Student: The target is methionine--tRNA ligase: MEIPFDEFLKLDMRVGKVVEAQQIAESRNLIKMIVDFGFEKRQSVAGLLQYYKPEELTDKKYAFVLNLQRRKFMGVESQCMVLAAEDDKGNVVLLKPEKDVEVGSKIR

The starting minibinder is: GMSKEEILKYAKENDKELFDFLLEAEKKIKKAKSQKDKKEALLEYIIRAFVTFDRKEFKLFARFMYNVAKEMGNEELIELLKKEALYYGVSKL

Predicted starting complex, target first:
């Protein structure tokens, strides 16, 4: 089903740099990230532990959505969501800029 | 996809933590007295499942709860589950 362009414009999507990443204690699934967008840093909670070690994420730039309604996981508020693709085999991979780009750059 | 009974059998044989969680979740949701309380219980268990289990286990939980909601004939829970599953990256139930 097609959507109007105005609906797409509601999303605030930006390139963010992961400056810290760690497994959330007692979770077999969750990684907490601190993400730098230049104008601010936000924390993000993502179910990535079976696909990425936290150290693989650190110092990398990825695509994020910033304006979803926030949710808490074990008392940690997730303030942005990293974008990922999942293939038919269940592999999950994060989306990153094709070429280097300034932290906080708008995705359109 | 797997039936409610197939998921329970798989979990009982292979993943006791998941098995116990599925039974607890079903019992809590069916025991809730109002539609509001059923929705709140479902949301609570979805978050707990996302925190506790890996992606394969979470998909099994989501499908199990879909089958429970269908068994109950509860269309509001079915629609809530579909939306919440998408939020957590489960596009097919």
């Amino acid at each position: 089903m097609e959507i109007p362009f105005d609906e797409f414009l509601k999303l605030d999507m930006r390139v963010g740099k992961v400056v810290e990443a760690q497994q959330i204690a007692e979770s077999r699934n969750l990684i907490k990230m601190i993400v730098d967008f230049g104008f601010e840093k936000r924390q993000s909670v993502a179910g990535l532990l079976q696909y990425y070690k936290p150290e693989e994420l650190t110092d990398k730039k990825y695509a994020f959505v910033l304006n979803l309604q926030r949710r808490k996981f074990m008392g940690v508020e997730s303030q942005c969501m990293v974008l990922a693709a999942e293939d038919d085999k269940g592999n999950v991979v994060l989306l990153k800029p094709e070429k280097d780009v300034e932290v906080g750059s708008k995705i359109r | 996809g797997m039936s409610k009974e197939e998921i329970l059998k798989y979990a009982k044989e292979n993943d006791k933590e998941l098995f116990d969680f599925l039974l607890e979740a079903e019992k809590k949701i069916k025991k809730a007295k109002s539609q509001k309380d059923k929705k709140e219980a479902l949301l609570e268990y979805i978050i707990r499942a996302f925190v506790t289990f890996d992606r394969k286990e979470f998909k099994l939980f989501a499908r199990f709860m879909y089958n429970v909601a269908k068994e109950m004939g509860n269309e509001e829970l079915i629609e809530l589950l579909k939306k919440e599953a998408l939020y957590y990256g489960v596009s097919k139930l």

Tutor: Every structure and binding effect discussed here is computed, not measured.

Student: In the binder's fifth helix, Tyr88 hydrogen-bonds to target Arg71 and rests against target Phe73. Is Tyr88Ile likely to hurt the interaction?

Tutor: Yes, it is predicted to hurt, so the starting design remains the template, our best so far. The variant has no reliable pose, but a short, branched side chain may fit this spot poorly.

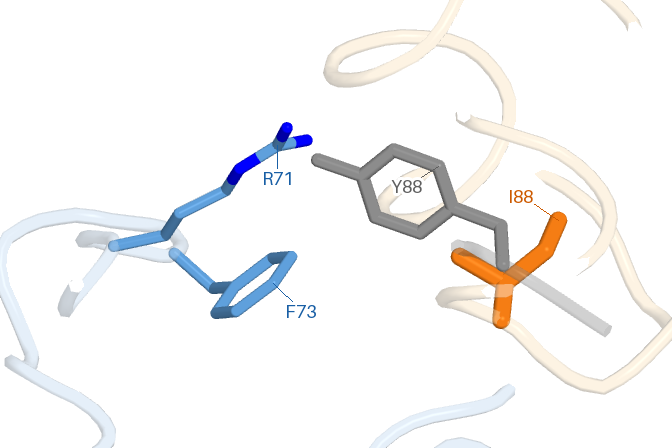
Tyr88Ile beside target Arg71 and Phe73, with the old side chain gray, the new one orange and target residues blue. Each close-up shows one of several predicted models, with close polar atoms joined by dashes; some don't hold up in repeat predictions, and the text doesn't count them.

Student: Binder Glu17, in helix 2, forms a salt bridge with target Arg28. Does Glu17Tyr hurt binding?

Tutor: Yes, predicted binding weakens, and the binder's placement becomes uncertain. Neutral tyrosine probably cannot replace the attraction between glutamate and arginine.

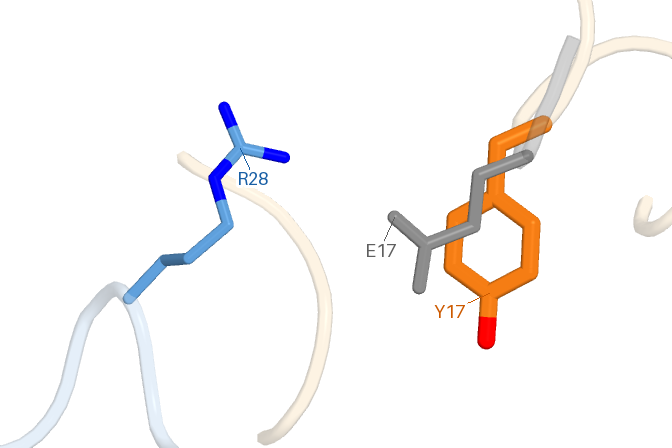
Glu17Tyr with target Arg28.

Student: Glu84, in binder helix 5, makes a salt bridge to target Arg71. Should I prioritize Glu84Gly?

Tutor: There's no particular reason to; expected binding is about the same, so the template stays. Glycine makes no lasting contact and the binder sits differently, which makes the bridge's own value hard to judge.

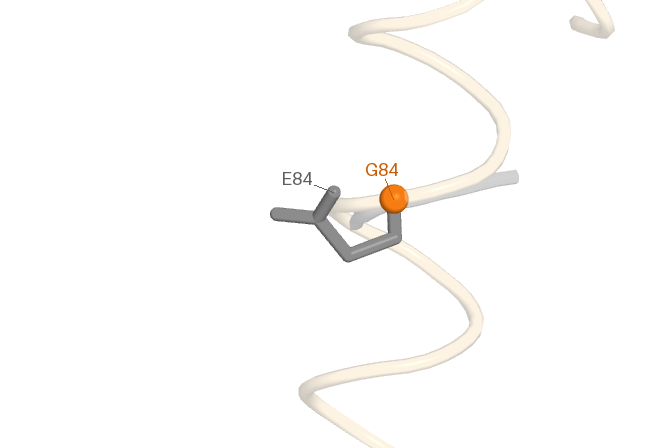
Glu84Gly, with the old binder overlaid on the new pose.

Student: Binder Lys31, in helix 2, has no stable target contact, unlike Tyr88. True or false: with Lys31Glu and Tyr88Gln, the variant binds less well than the template.

Tutor: True, according to the prediction, and no dependable pose emerges. Losing tyrosine's packing against target Phe73 is a plausible cause, but the swaps' effects cannot be separated.

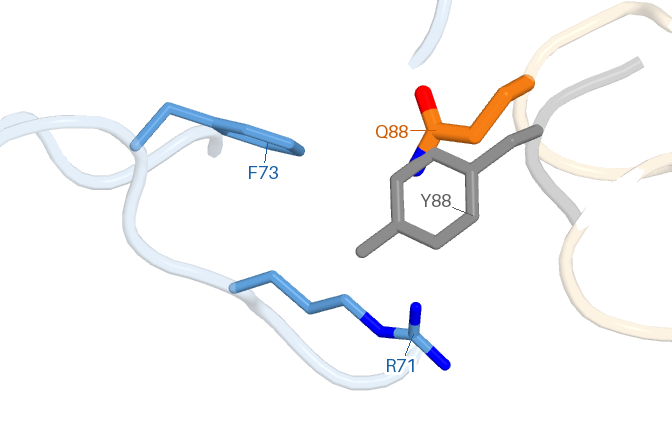
Tyr88Gln with target Arg71 and Phe73.

Student: Does Tyr88Asn alone, at that same spot by target Arg71 and Phe73, make the binder stick better?

Tutor: No, modelled binding is worse, and the pose is unresolved. Asparagine can hydrogen-bond, but it may be too short and polar to cover the target's ring.

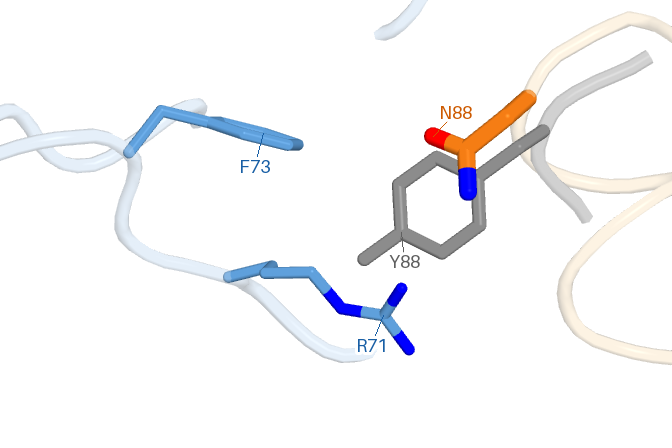
Tyr88Asn with target Arg71 and Phe73.

Student: Asp54, in a binder loop, grazes target Asn29 and Gln50. Is combining Asp54Tyr with Tyr88Trp likely to hurt?

Tutor: Yes, the predicted loss is large, with no trustworthy placement. Either bulkier ring could crowd the interface, so neither swap can take the blame alone.

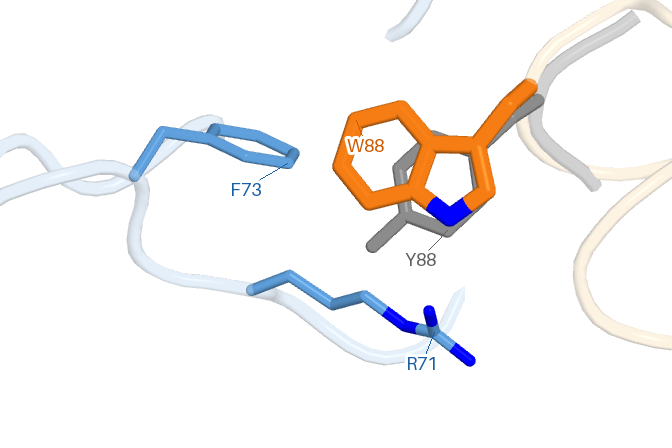
Tyr88Trp with target Arg71 and Phe73.

Student: Does Tyr88Met hurt, given tyrosine's contacts with target Arg71 and Phe73?

Tutor: No, computed binding is essentially unchanged, and the template keeps tyrosine. Methionine only brushes those residues. Elsewhere, binder Arg55 gains a hydrogen bond to target Tyr51, while binder Phe53 loses its backbone hydrogen bond to target Asn29 and binder Tyr87 leaves target Met81. Tyrosine's hydrogen bond therefore seems dispensable, perhaps when a flexible, nonpolar replacement lets the interface adjust.

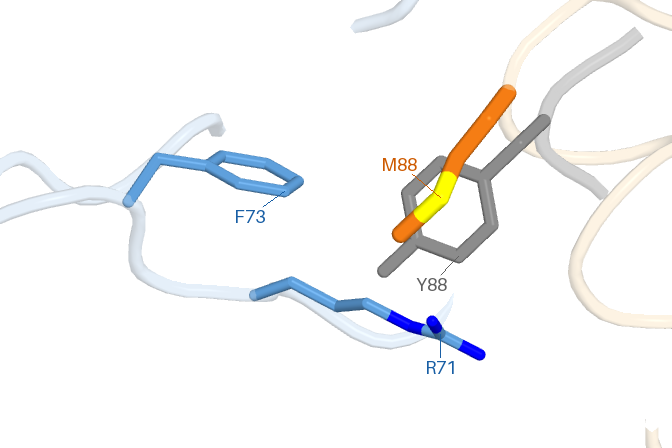
Tyr88Met with target Arg71 and Phe73.

Student: Lys56, in binder helix 4, lightly touches target Gln50. Should I prioritize Lys56His?

Tutor: Not especially; predicted binding hardly moves, so lysine stays. Histidine makes a similarly faint contact, and binder Phe53 loses its backbone bond to target Asn29. Lysine's charge probably contributes little here.

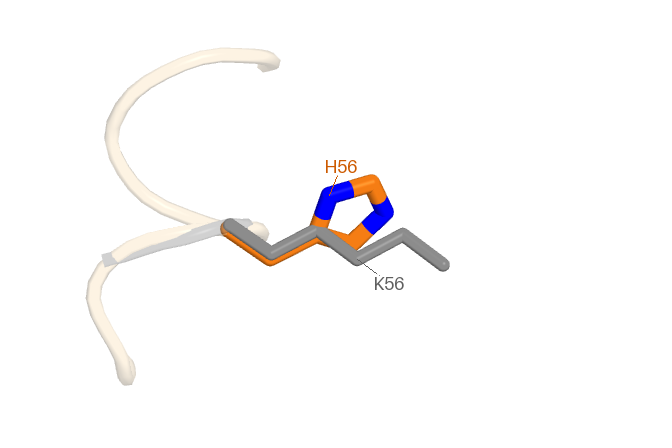
The binder's Lys56His swap in close-up.

Student: True or false: Tyr88Leu, replacing the ring that meets target Arg71 and Phe73, binds less well than the template.

Tutor: True, it is expected to bind less well, and its pose is unsettled. Being nonpolar is apparently not enough; branched leucine may lack methionine's reach and flexibility.

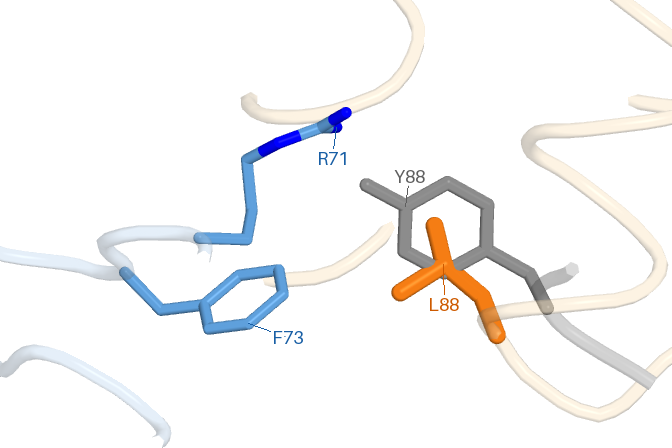
Tyr88Leu with target Arg71 and Phe73.

Student: Binder Glu57, in helix 4, has a salt bridge to target Arg28. Does Glu57Tyr make the binder stick better?

Tutor: No, modelled binding stays roughly where it was, and the template is unchanged. Tyrosine only skims target Arg28, but binder Asp15 now pairs with that arginine. Binder Phe53 also leans on it, giving up its backbone bond to target Asn29. The substitute salt bridge may offset the lost one.

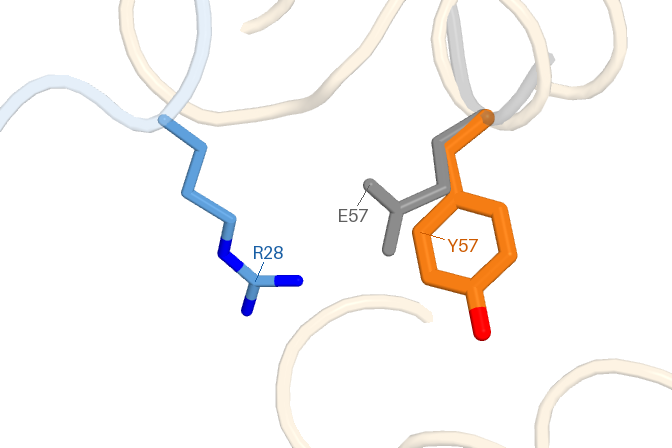
Glu57Tyr with target Arg28.

Student: Back at the binder tyrosine touching target Arg71 and Phe73, is Tyr88Val likely to hurt?

Tutor: Yes, predicted binding drops. There is no firm pose to inspect, but valine is short and branched like isoleucine, and probably fits poorly for similar reasons.

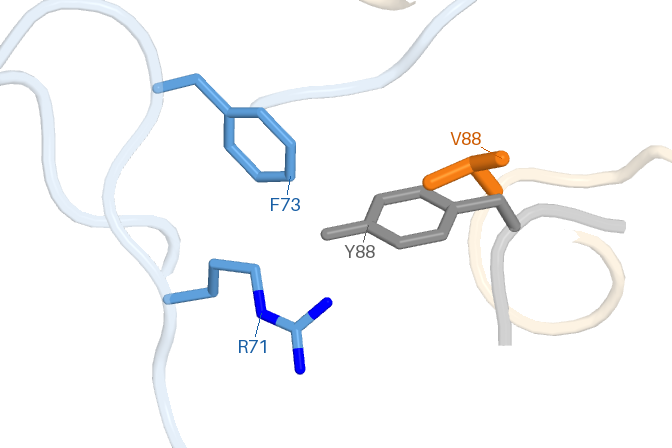
Tyr88Val with target Arg71 and Phe73.

Student: Arg55, in binder helix 4, has a backbone hydrogen bond to target Gln50, lies against target Tyr51 and forms a salt bridge with target Glu86. Does Arg55Gln hurt binding?

Tutor: No, it is predicted to help greatly, and this variant becomes the template. Glutamine gives up the salt bridge, keeps the other contacts, and adds backbone and side-chain hydrogen bonds to target Asn29. Binder Asp54 now presses on target Arg28 and binder Ser91 hydrogen-bonds to target Glu86, though binder Phe53 loses its bond to target Asn29. The smaller amide, able to donate and accept hydrogen bonds, probably suits this polar patch better.

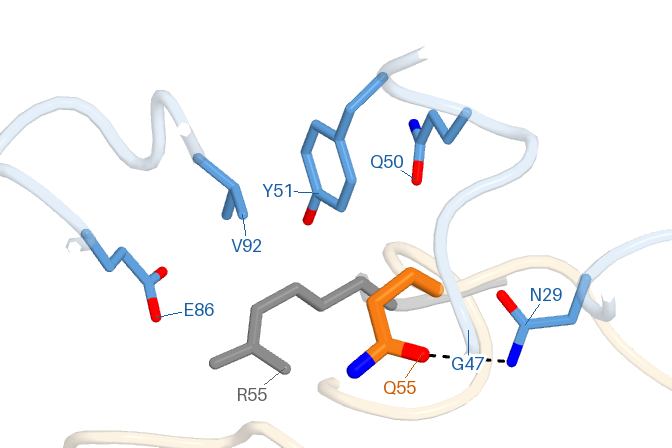
Arg55Gln among target Asn29, Gln50, Tyr51 and Glu86.

Student: Phe50, in binder helix 3, nestles against target Leu30, Gly47 and Phe73, with a backbone hydrogen bond to target Asn29. Should I prioritize Phe50Leu?

Tutor: No, deprioritize it; computed binding falls far below the new template's. Leucine retains only the contact with target Leu30, suggesting that it takes the broad ring to span this hydrophobic patch.

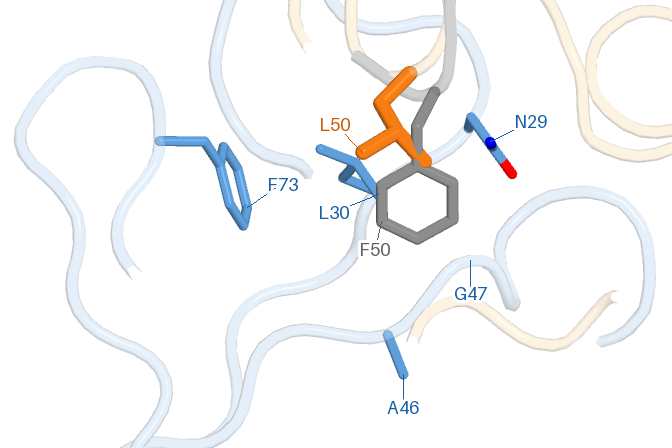
Phe50Leu among target Asn29, Leu30, Gly47 and Phe73.

Student: Next along that helix, Val51 contacts target Leu30, Phe73 and Met74 and has a backbone hydrogen bond to target Ser27. True or false: Val51Gln binds less well than the template.

Tutor: False; it is predicted to bind better, and joins Arg55Gln in the template. Glutamine keeps those contacts and adds a hydrogen bond to the backbone of target Met74, although binder Thr52 loses its backbone bond to target Arg28. Its carbon stem probably preserves the packing while its amide reaches a partner valine cannot use.

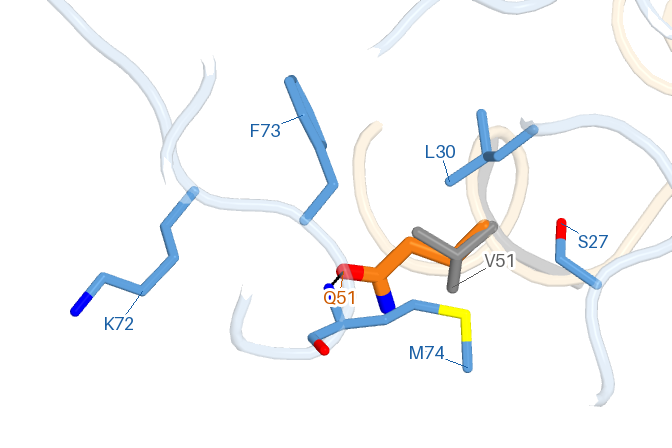
Val51Gln among target Ser27, Leu30, Phe73 and Met74.

Student: Ile47, also in binder helix 3, sits against target Phe73. Does Ile47Asp make the binder stick better?

Tutor: No, expected binding is much worse, so isoleucine stays. Aspartate holds no steady contact. Some contacts form elsewhere, but binder Gln51 and Gln55 lose their backbone bonds to target Ser27 and Asn29, respectively, and binder Tyr87 shifts from target Met81 to Phe73. A charge beside the hydrophobic patch is probably costly.

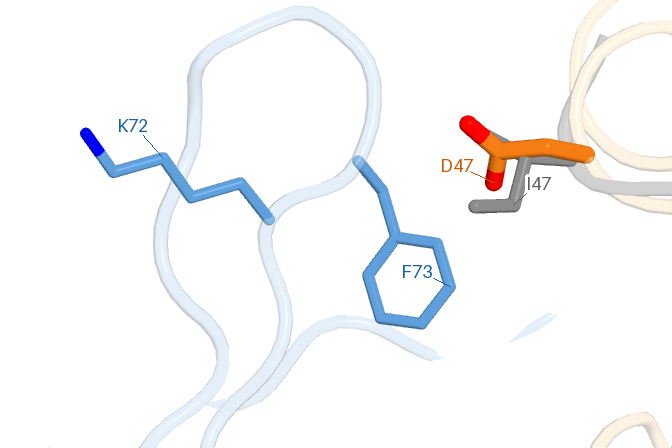
Ile47Asp with target Lys72 and Phe73.

Student: The binder's loop residue Asp54 now rests on target Arg28 and Gln50, while Ala62, in binder helix 4, has no persistent target contact. Is Asp54Thr with Ala62Met likely to hurt?

Tutor: No, the pair is predicted to help, and both enter the template. Threonine touches only target Gln50, and methionine makes no consistent contact. The contacts don't explain the gain, and neither swap can be credited alone.

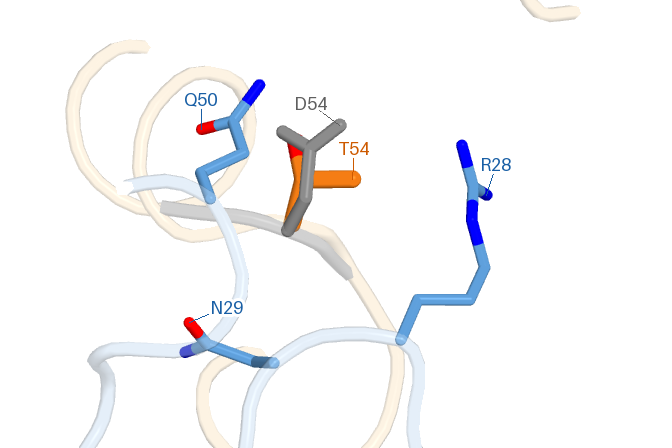
Asp54Thr with target Arg28, Asn29 and Gln50.

Student: Which variant is best overall?

Tutor: The one carrying Val51Gln, Asp54Thr, Arg55Gln and Ala62Met, which has a confidently modelled interface and is predicted to bind far better than the start: GMSKEEILKYAKENDKELFDFLLEAEKKIKKAKSQKDKKEALLEYIIRAFQTFTQKEFKLFMRFMYNVAKEMGNEELIELLKKEALYYGVSKL

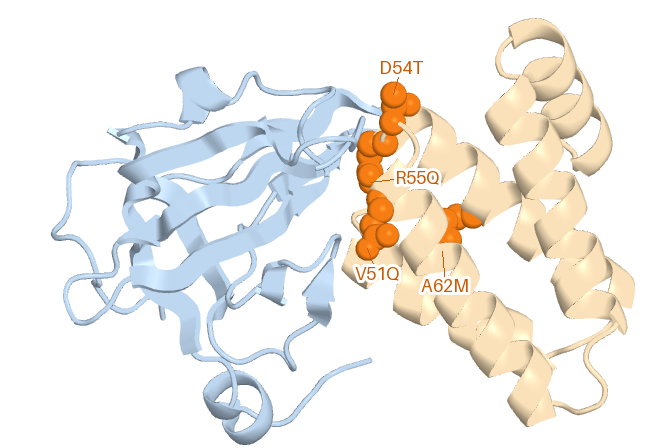
The final complex, with the target pale blue, the binder pale orange and side chains changed from the start as orange spheres.

Student: So what does this target want from a binder?

Tutor: The predictions favor covering the target's hydrophobic patch around Leu30 and Phe73 with nonpolar Ile47 and aromatic Phe50 from the binder. They favor glutamine at binder positions 51 and 55, combining packing with hydrogen bonds to target Met74 and Asn29, respectively. Binder Thr54 and Met62 are supported only as a pair.

Around that core, binder Tyr87 and Tyr88 lie against target Arg71, with methionine a tolerated alternative at 88. Acidic partners suit target Arg28, and binder Glu17 appears harder to replace than Glu57. The predictions argue against a negative charge at binder position 47, shrinking the ring at 50 to leucine, and short or branched side chains at 88.